# Designing a minibinder for a YCII-related domain-containing protein

The target is a YCII-related domain-containing protein from the Terrabacteria group.

Target sequence: MPAPPRQPDDNLGRSPPDHLTGDSEGTNNQMPTFMAIITYGDRAIRDTARPRHREYLQHLLDTGKLHESGPFTDDSGAAIVYRAADEAEARSLLENDPYSQDGALAESRLVEWNILFSSRA

Starting binder sequence: NMKLEELKKLREFVVKQIRFYNDKFDEDMLMGKKNKEAQYYKGQASYLADVVKLIAKLIKEEEKR

This is the structural model for those sequences.
């Protein structure tokens, strides 16, 4: 008598409904994102402000308001990607940055950004 | 004013030290190191930034004389 040839397709062995989480947006990770492109001004001012700027970014990261940030390799400036409810909040986050407060920036640009593709795990 | 020029030279020296520690922190972070060494560099740069702000206040006071 052949054994019942059945792989239990019991939904218990199936991966949890990870692919159903696309509609669930009760977290800060689902807030709009805004990219700031900043251009450094005076180097001494930028260097002096940089440690407090990094503490500020760490605080934003810890409170869910920062997606990612890093300086460009040519030392011309940086990208800062905020998580914010709207552009007004994102603008406030940029203006409160020690770089902005100390006059370390020659220019900045802020734009809402949809992250459709990412390799971040 | 000789005192003012000495304060400005001191500020320049400390700013160079801030850049050194900022760069060392960057090197560690790019290598994925979030360890005591990176924390040390971050702390040194932060401390020196506070020192520069004090020097800047002294420079402003001297410029008012």
């Amino acid at each position: 008598m052949p054994a019942p040839p059945r792989q239990p397709d019991d939904n218990l062995g199936r991966s949890p409904p990870d692919h159903l989480t696309g509609d669930s947006e009760g977290t800060n990770n689902q807030m709009p994102t805004f990219m700031a492109i900043i251009t450094y001004g005076d180097r001494a001012i930028r260097d002096t402000a940089r440690p407090r700027h990094r503490e500020y970014l760490q605080h934003l990261l810890d409170t869910g308001k920062l997606h990612e940030s890093g300086p460009f390799t040519d030392d011309s400036g940086a990208a800062i990607v905020y998580r914010a409810a709207d552009e007004a909040e994102a603008r406030s986050l940029l203006e409160n940055d020690p770089y902005s407060q100390d006059g370390a920036l020659a220019e900045s640009r802020l734009v809402e950004w949809n992250i459709l593709f990412s390799s971040r795990a | 004013n000789m005192k003012l020029e000495e304060l400005k030279k001191l500020r320049e020296f400390v700013v160079k030290q801030i850049r050194f520690y900022n760069d060392k922190f960057d090197e560690d972070m790019l290598m994925g190191k979030k360890n005591k060494e990176a924390q040390y560099y971050k702390g040194q740069a932060s401390y020196l930034a506070d020192v520069v702000k004090l020097i800047a206040k002294l420079i402003k006071e001297e410029e008012k004389r």

All structures and binding effects here are computed rather than measured, and may be mistaken.

## Round 1: Ile18→Lys and Arg19→Tyr

Problem: On the binder's first helix, Ile18 rests on target Thr48. Arg19 forms salt bridges with target Asp47 and Asp75, despite lying near positive Arg43 and Arg46. With Ile18→Lys and Arg19→Tyr, does the binder hold on as well as before?

Solution: No, it is predicted to hold far less well, with no reliable pose. Lost nonpolar packing, lost charge pairing or both could be responsible.

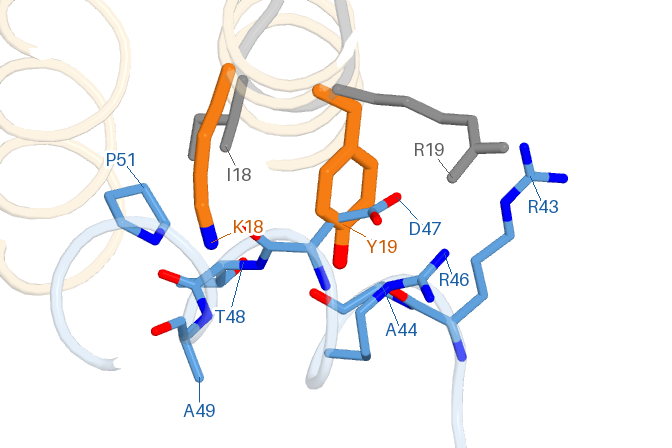
Ile18→Lys and Arg19→Tyr laid onto the earlier pose near target Asp47 and Thr48, with old side chains gray, new ones orange and target residues blue. Here and below, any dashes link polar atoms that lie close in one sampled model; the text goes by what most predictions agree on, which may be fewer bonds.

## Round 2: Arg19→Ile and Ala45→Asn

Problem: Binder Arg19 pairs with target aspartates, while Ala45, on the second helix, touches target Pro51. Do Arg19→Ile and Ala45→Asn make a weaker binder?

Solution: Yes, the prediction is weaker, and the placement uncertain. Isoleucine cannot form salt bridges and asparagine may suit proline's nonpolar ring poorly, but their effects cannot be separated.

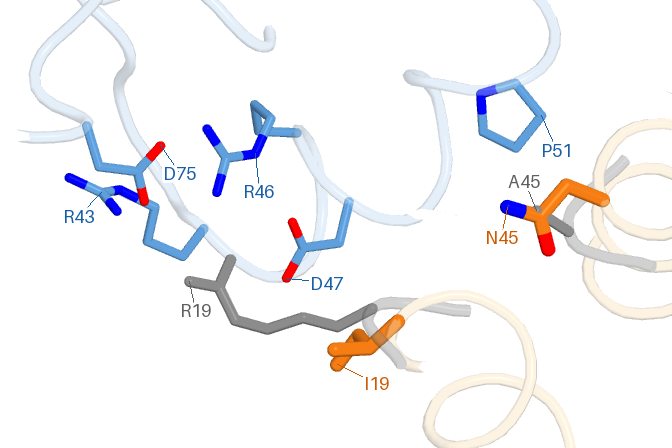
Arg19→Ile and Ala45→Asn near target Asp47, Pro51 and Asp75.

## Round 3: Arg19→Trp

Problem: Besides pairing charges, binder Arg19 lies against target Arg43 and Asp47. Should we expect Arg19→Trp to boost binding?

Solution: No, expect a steep decline. No dependable complex emerges, suggesting that aromatic bulk cannot replace a flexible, positive side chain here.

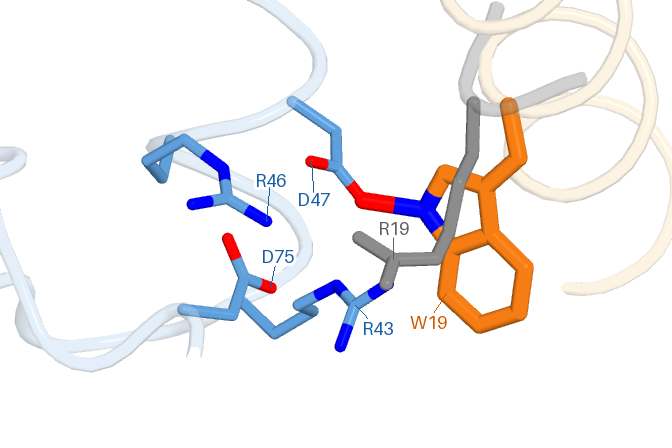
Arg19→Trp near target Arg43, Asp47 and Asp75.

## Round 4: Ala49→Gln

Problem: Ala49, on the binder's second helix, sits against target Thr48. In which direction does Ala49→Gln push binding?

Solution: Sharply downward, the prediction says. The binder finds no convincing position, perhaps because glutamine needs more room than this spot offers.

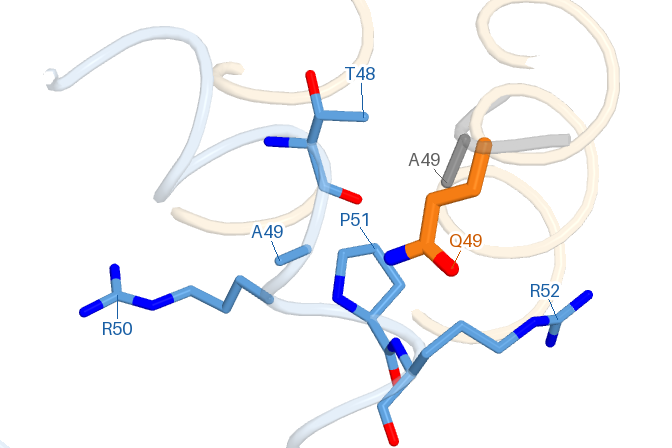
Ala49→Gln laid onto the earlier pose near target Thr48 and Pro51.

## Round 5: Ala45→Val and Val52→Glu

Problem: Binder Ala45 meets target Pro51, and binder Val52 meets target Thr48. Are Ala45→Val and Val52→Glu likely to harm binding?

Solution: Yes, they are likely very harmful, and the pose is unreliable. Valine may crowd the proline, or glutamate may bury an unpaired charge.

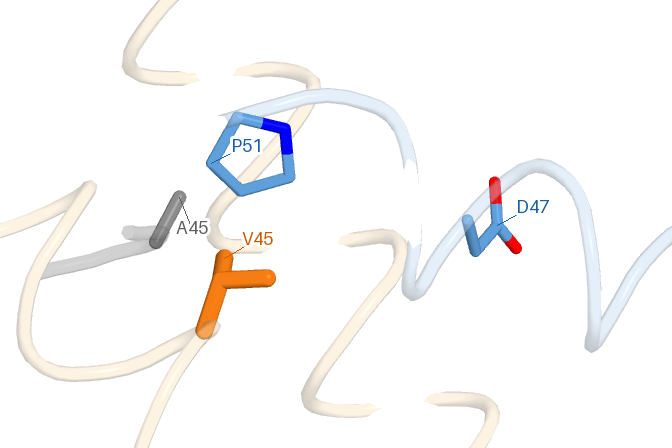
Ala45→Val near target Asp47 and Pro51.

## Round 6: Ala49→Ile

Problem: Binder Ala49 offers target Thr48 only a methyl group. Does the Ala49→Ile variant hold on as well as the current lead?

Solution: No, its predicted hold is much poorer, with no trustworthy pose. Polar glutamine and nonpolar isoleucine fare alike, which points to size as the difficulty.

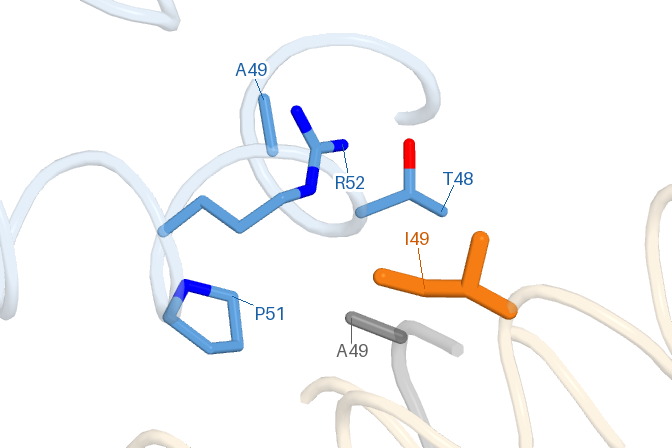
Ala49→Ile near target Thr48 and Pro51.

## Round 7: Phe25→Trp

Problem: Phe25, on the binder's first helix, lies against target Arg54. Does Phe25→Trp weaken binding?

Solution: No, predicted binding is about the same, and the mutation is not kept. Tryptophan also covers Arg54, so either ring seems to serve. Binder Asn22 gains a hydrogen bond to Arg54 and Asp26 a salt bridge to target Arg50, without evident benefit.

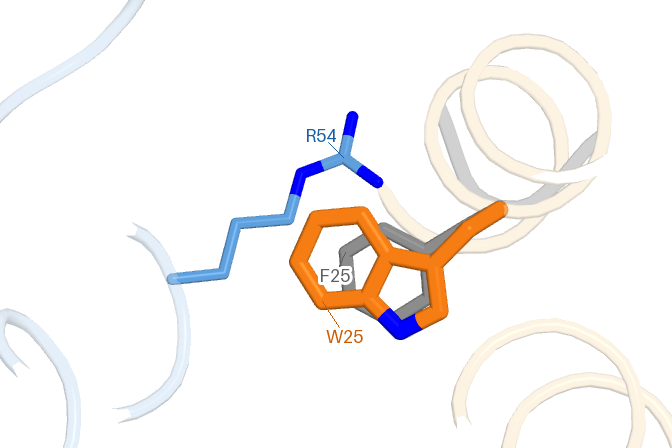
Phe25→Trp beside target Arg54.

## Round 8: Val15→Met and Arg19→Asn

Problem: On the binder's first helix, Val15 touches target Ala44, and Arg19 reaches the target aspartates. Should Val15→Met with Arg19→Asn improve binding?

Solution: No, expect a large drop. The pose is doubtful. Asparagine is short and neutral, which could explain the result, though the longer methionine may contribute.

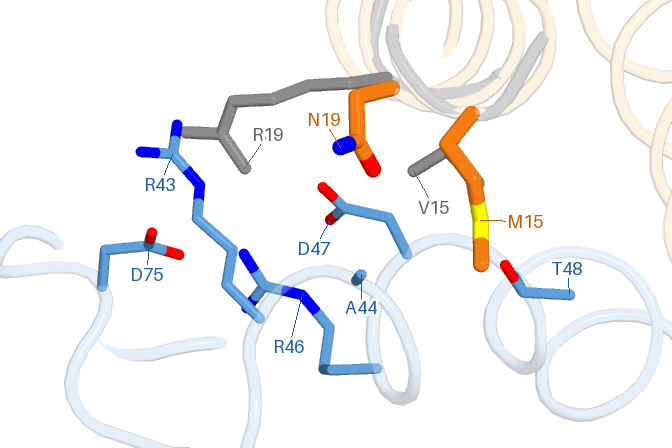
Val15→Met and Arg19→Asn laid onto the earlier pose near target Ala44, Asp47 and Asp75.

## Round 9: Val15→His

Problem: Binder Val15 makes a nonpolar contact with target Ala44. Which way does Val15→His move binding?

Solution: Downward in the prediction, with no settled placement. A larger, polar ring probably fits alanine's methyl group less well.

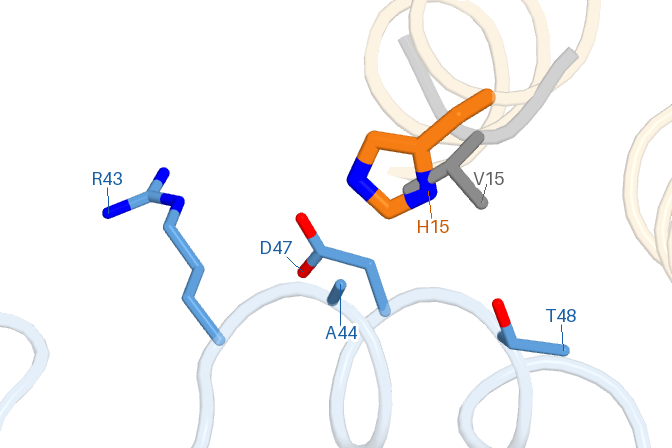
Val15→His near target Arg43 and Ala44.

## Round 10: Ala45→Glu and Asp50→Gln

Problem: Binder Ala45 touches target Pro51, and nearby Asp50 forms a salt bridge with target Arg52. Are Ala45→Glu and Asp50→Gln likely to be harmful?

Solution: Yes, a severe loss is predicted, and no credible pose remains. Placing a charge against proline or removing Arg52's partner could each account for it.

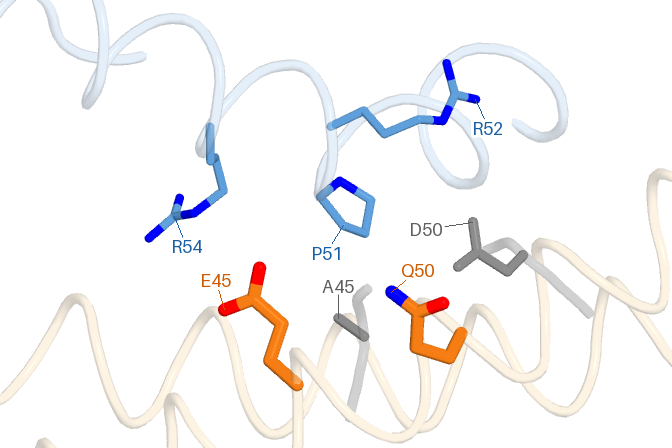
Ala45→Glu and Asp50→Gln near target Pro51 and Arg52.

## Round 11: Arg19→Leu

Problem: Binder Arg19 sits among target Arg43, Arg46, Asp47 and Asp75. Does the Arg19→Leu variant keep its grip?

Solution: No, it is predicted to hold less well, in an uncertain orientation. Removing repulsion from the target arginines apparently does not repay the lost salt bridges.

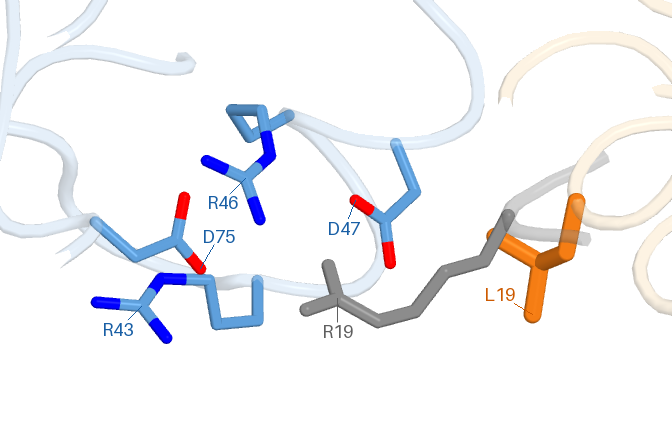
Arg19→Leu near target Arg43, Arg46, Asp47 and Asp75.

## Round 12: Ile18→Asp

Problem: Binder Ile18 presses against target Thr48. Does Ile18→Asp make a weaker binder?

Solution: Yes, a far weaker one is predicted, lacking a reliable pose. Aspartate probably gives up nonpolar packing while bringing negative charge near target Asp47.

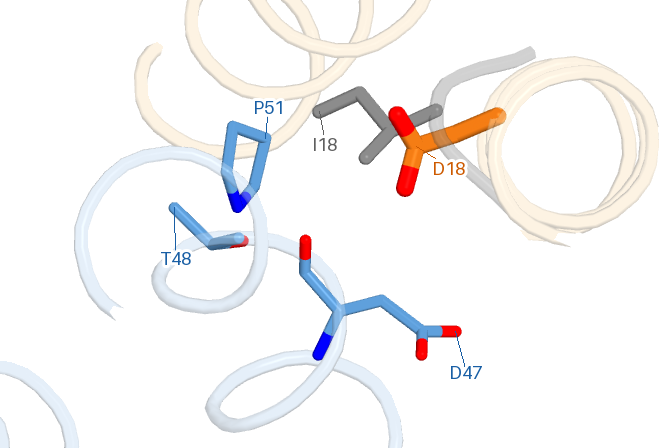
Ile18→Asp near target Asp47 and Thr48.

## Round 13: Lys42→His

Problem: Lys42, on the binder's second helix, has no lasting contact with the target. Should we expect Lys42→His to boost binding?

Solution: Yes, a large boost is predicted, and this becomes the current lead. His42 nestles against target Pro51 and Glu55 and hydrogen-bonds to Glu55. A compact ring that does both probably anchors the helix better than flexible lysine.

Elsewhere, binder Ile18 gains contact with target Asp47, and Asn22 touches and hydrogen-bonds to target Arg54. The Arg19 salt bridge to Asp47 and the Ala45 contact with Pro51 drop away.

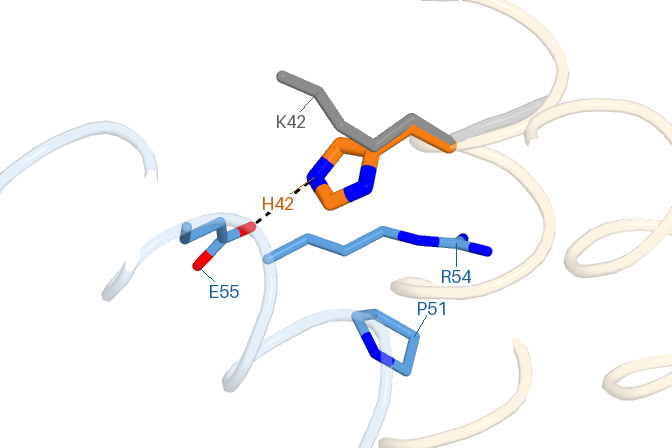
Lys42→His near target Pro51 and Glu55, with the old binder laid onto the new pose.

## Round 14: His42→Phe and Lys53→Ser

Problem: Binder His42 engages target Pro51 and Glu55, while binder Lys53 lies near the like-charged target Arg52. Where do His42→Phe and Lys53→Ser push binding?

Solution: Steeply downward, by prediction. Phe42 touches target Arg54 and Glu55 but leaves Pro51 and cannot hydrogen-bond, and Ser53 makes no steady contact. Several of the previous round's contact changes reverse. Losing histidine's bond is a plausible cause, although the serine may share the blame.

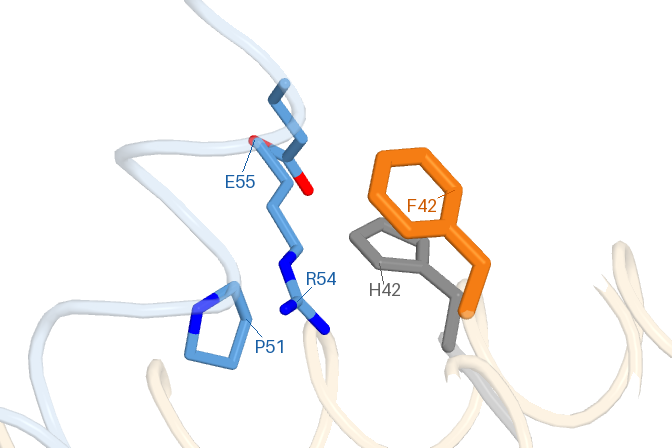
His42→Phe near target Pro51, Arg54 and Glu55.

## Round 15: Phe25→Tyr and Met31→Ala

Problem: On the binder's first helix, Phe25 contacts target Arg54, while Met31 has no regular partner on the target. Are Phe25→Tyr and Met31→Ala likely to do harm?

Solution: No, they are likely neutral, and neither is kept. Tyr25 still lies on Arg54, Ala31 stays clear, and binder Arg19 regains its bridge to target Asp47. The aromatic rings tried at position 25 seem interchangeable.

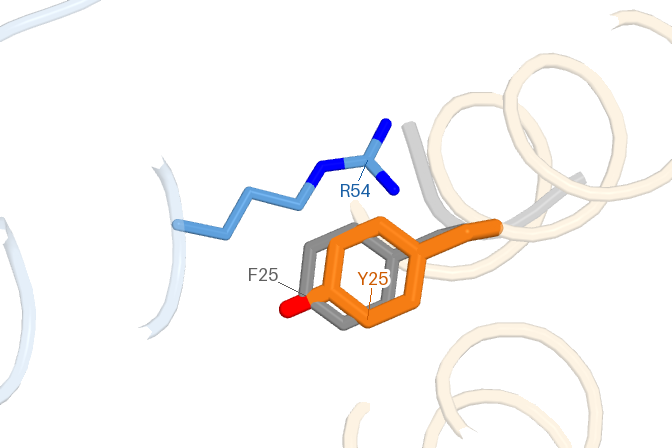
Phe25→Tyr beside target Arg54.

## Round 16: Ala49→Ser

Problem: Binder Ala49 still abuts target Thr48. Does the Ala49→Ser variant hold on as well as before?

Solution: Yes, about as well in the prediction, so the current lead stays. Serine keeps the contact and hydrogen-bonds to Thr48's backbone, and the Arg19 bridge to target Asp47 again returns. Serine is probably small enough to fit, with the cost of shedding water offsetting its new bond.

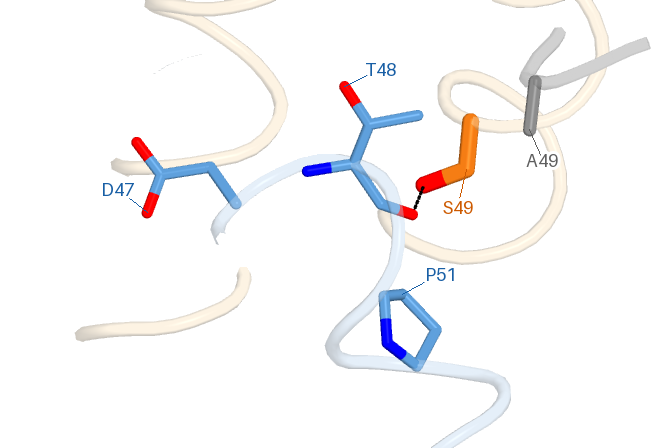
Ala49→Ser near target Thr48 and Pro51.

## Round 17: Arg11→Tyr and Phe25→Glu

Problem: On the binder's first helix, Arg11 makes no consistent target contact, and Phe25 rests on target Arg54. Do Arg11→Tyr and Phe25→Glu weaken binding?

Solution: No, stronger binding is predicted, and both join His42 in the current lead. Tyr11 reaches target Ala44, while Glu25 keeps touching Arg54 and adds a salt bridge. Binder Arg19 recovers its bridge to target Asp47, and Asn22 loses its added Arg54 contacts. Extra packing, better charge matching or both may explain the gain.

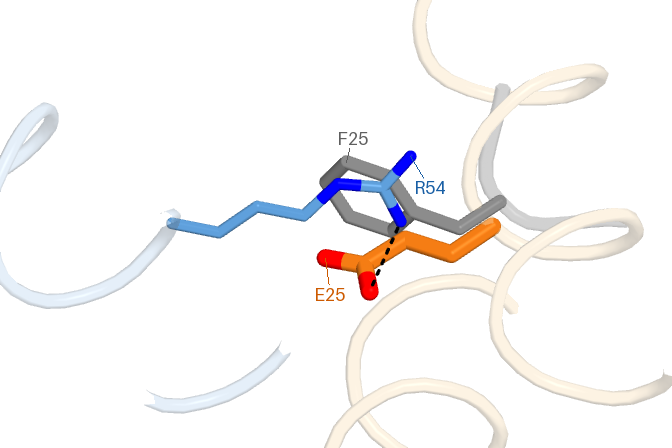
Phe25→Glu beside target Arg54.

## Round 18: Arg19→Leu

Problem: In the current lead, binder Arg19 touches target Arg43 and forms a salt bridge with Asp47. Should we expect Arg19→Leu to boost binding in this setting?

Solution: No, expect a major decline. Leucine touches only Asp47, binder Val15 leaves target Ala44, and Ile18 leaves Asp47 and Thr48. Arginine seems to help seat this whole stretch of helix.

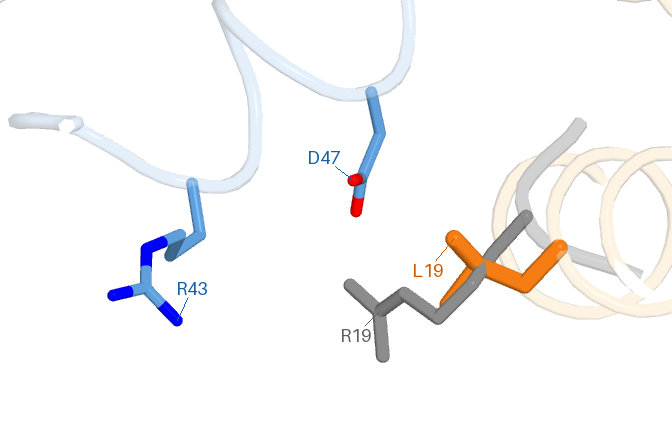
Arg19→Leu near target Arg43 and Asp47.

## What this target wants from a binder

The best design comes from round 17 and carries Arg11→Tyr, Phe25→Glu and Lys42→His. It has a confidently modelled interface and is predicted to bind far better than the starting design.

Final binder sequence: NMKLEELKKLYEFVVKQIRFYNDKEDEDMLMGKKNKEAQYYHGQASYLADVVKLIAKLIKEEEKR

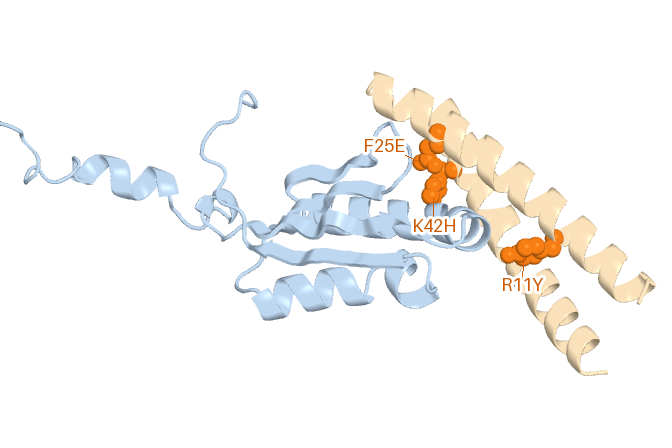
The final complex, with the target pale blue, the binder pale orange and side chains that differ from the start as orange spheres.

The predictions favor nonpolar cover for target Ala44 and Thr48, supplied by binder Val15, Ile18 and Val52, with Tyr11 alongside. They favor histidine at binder position 42 to meet target Pro51 and Glu55, and arginine at 19 opposite target Asp47. Binder position 49 needs a small residue, alanine or serine. Alanine also looks safest at 45, though it was changed only in paired mutations.

Around these positions, the favored design matches charges. Binder Glu25 pairs with target Arg54, Asp26 with Arg50 and Arg54, Asp50 with Arg52, and Lys53 with Asp102, while binder Asn22 hydrogen-bonds to the backbone of target Asp47. None of these is tested in isolation, and position 25 also accepts aromatic rings.

On the binder, the predictions argue against bulk at 49, charge at 18, histidine at 15 and any of the neutral replacements tried for Arg19.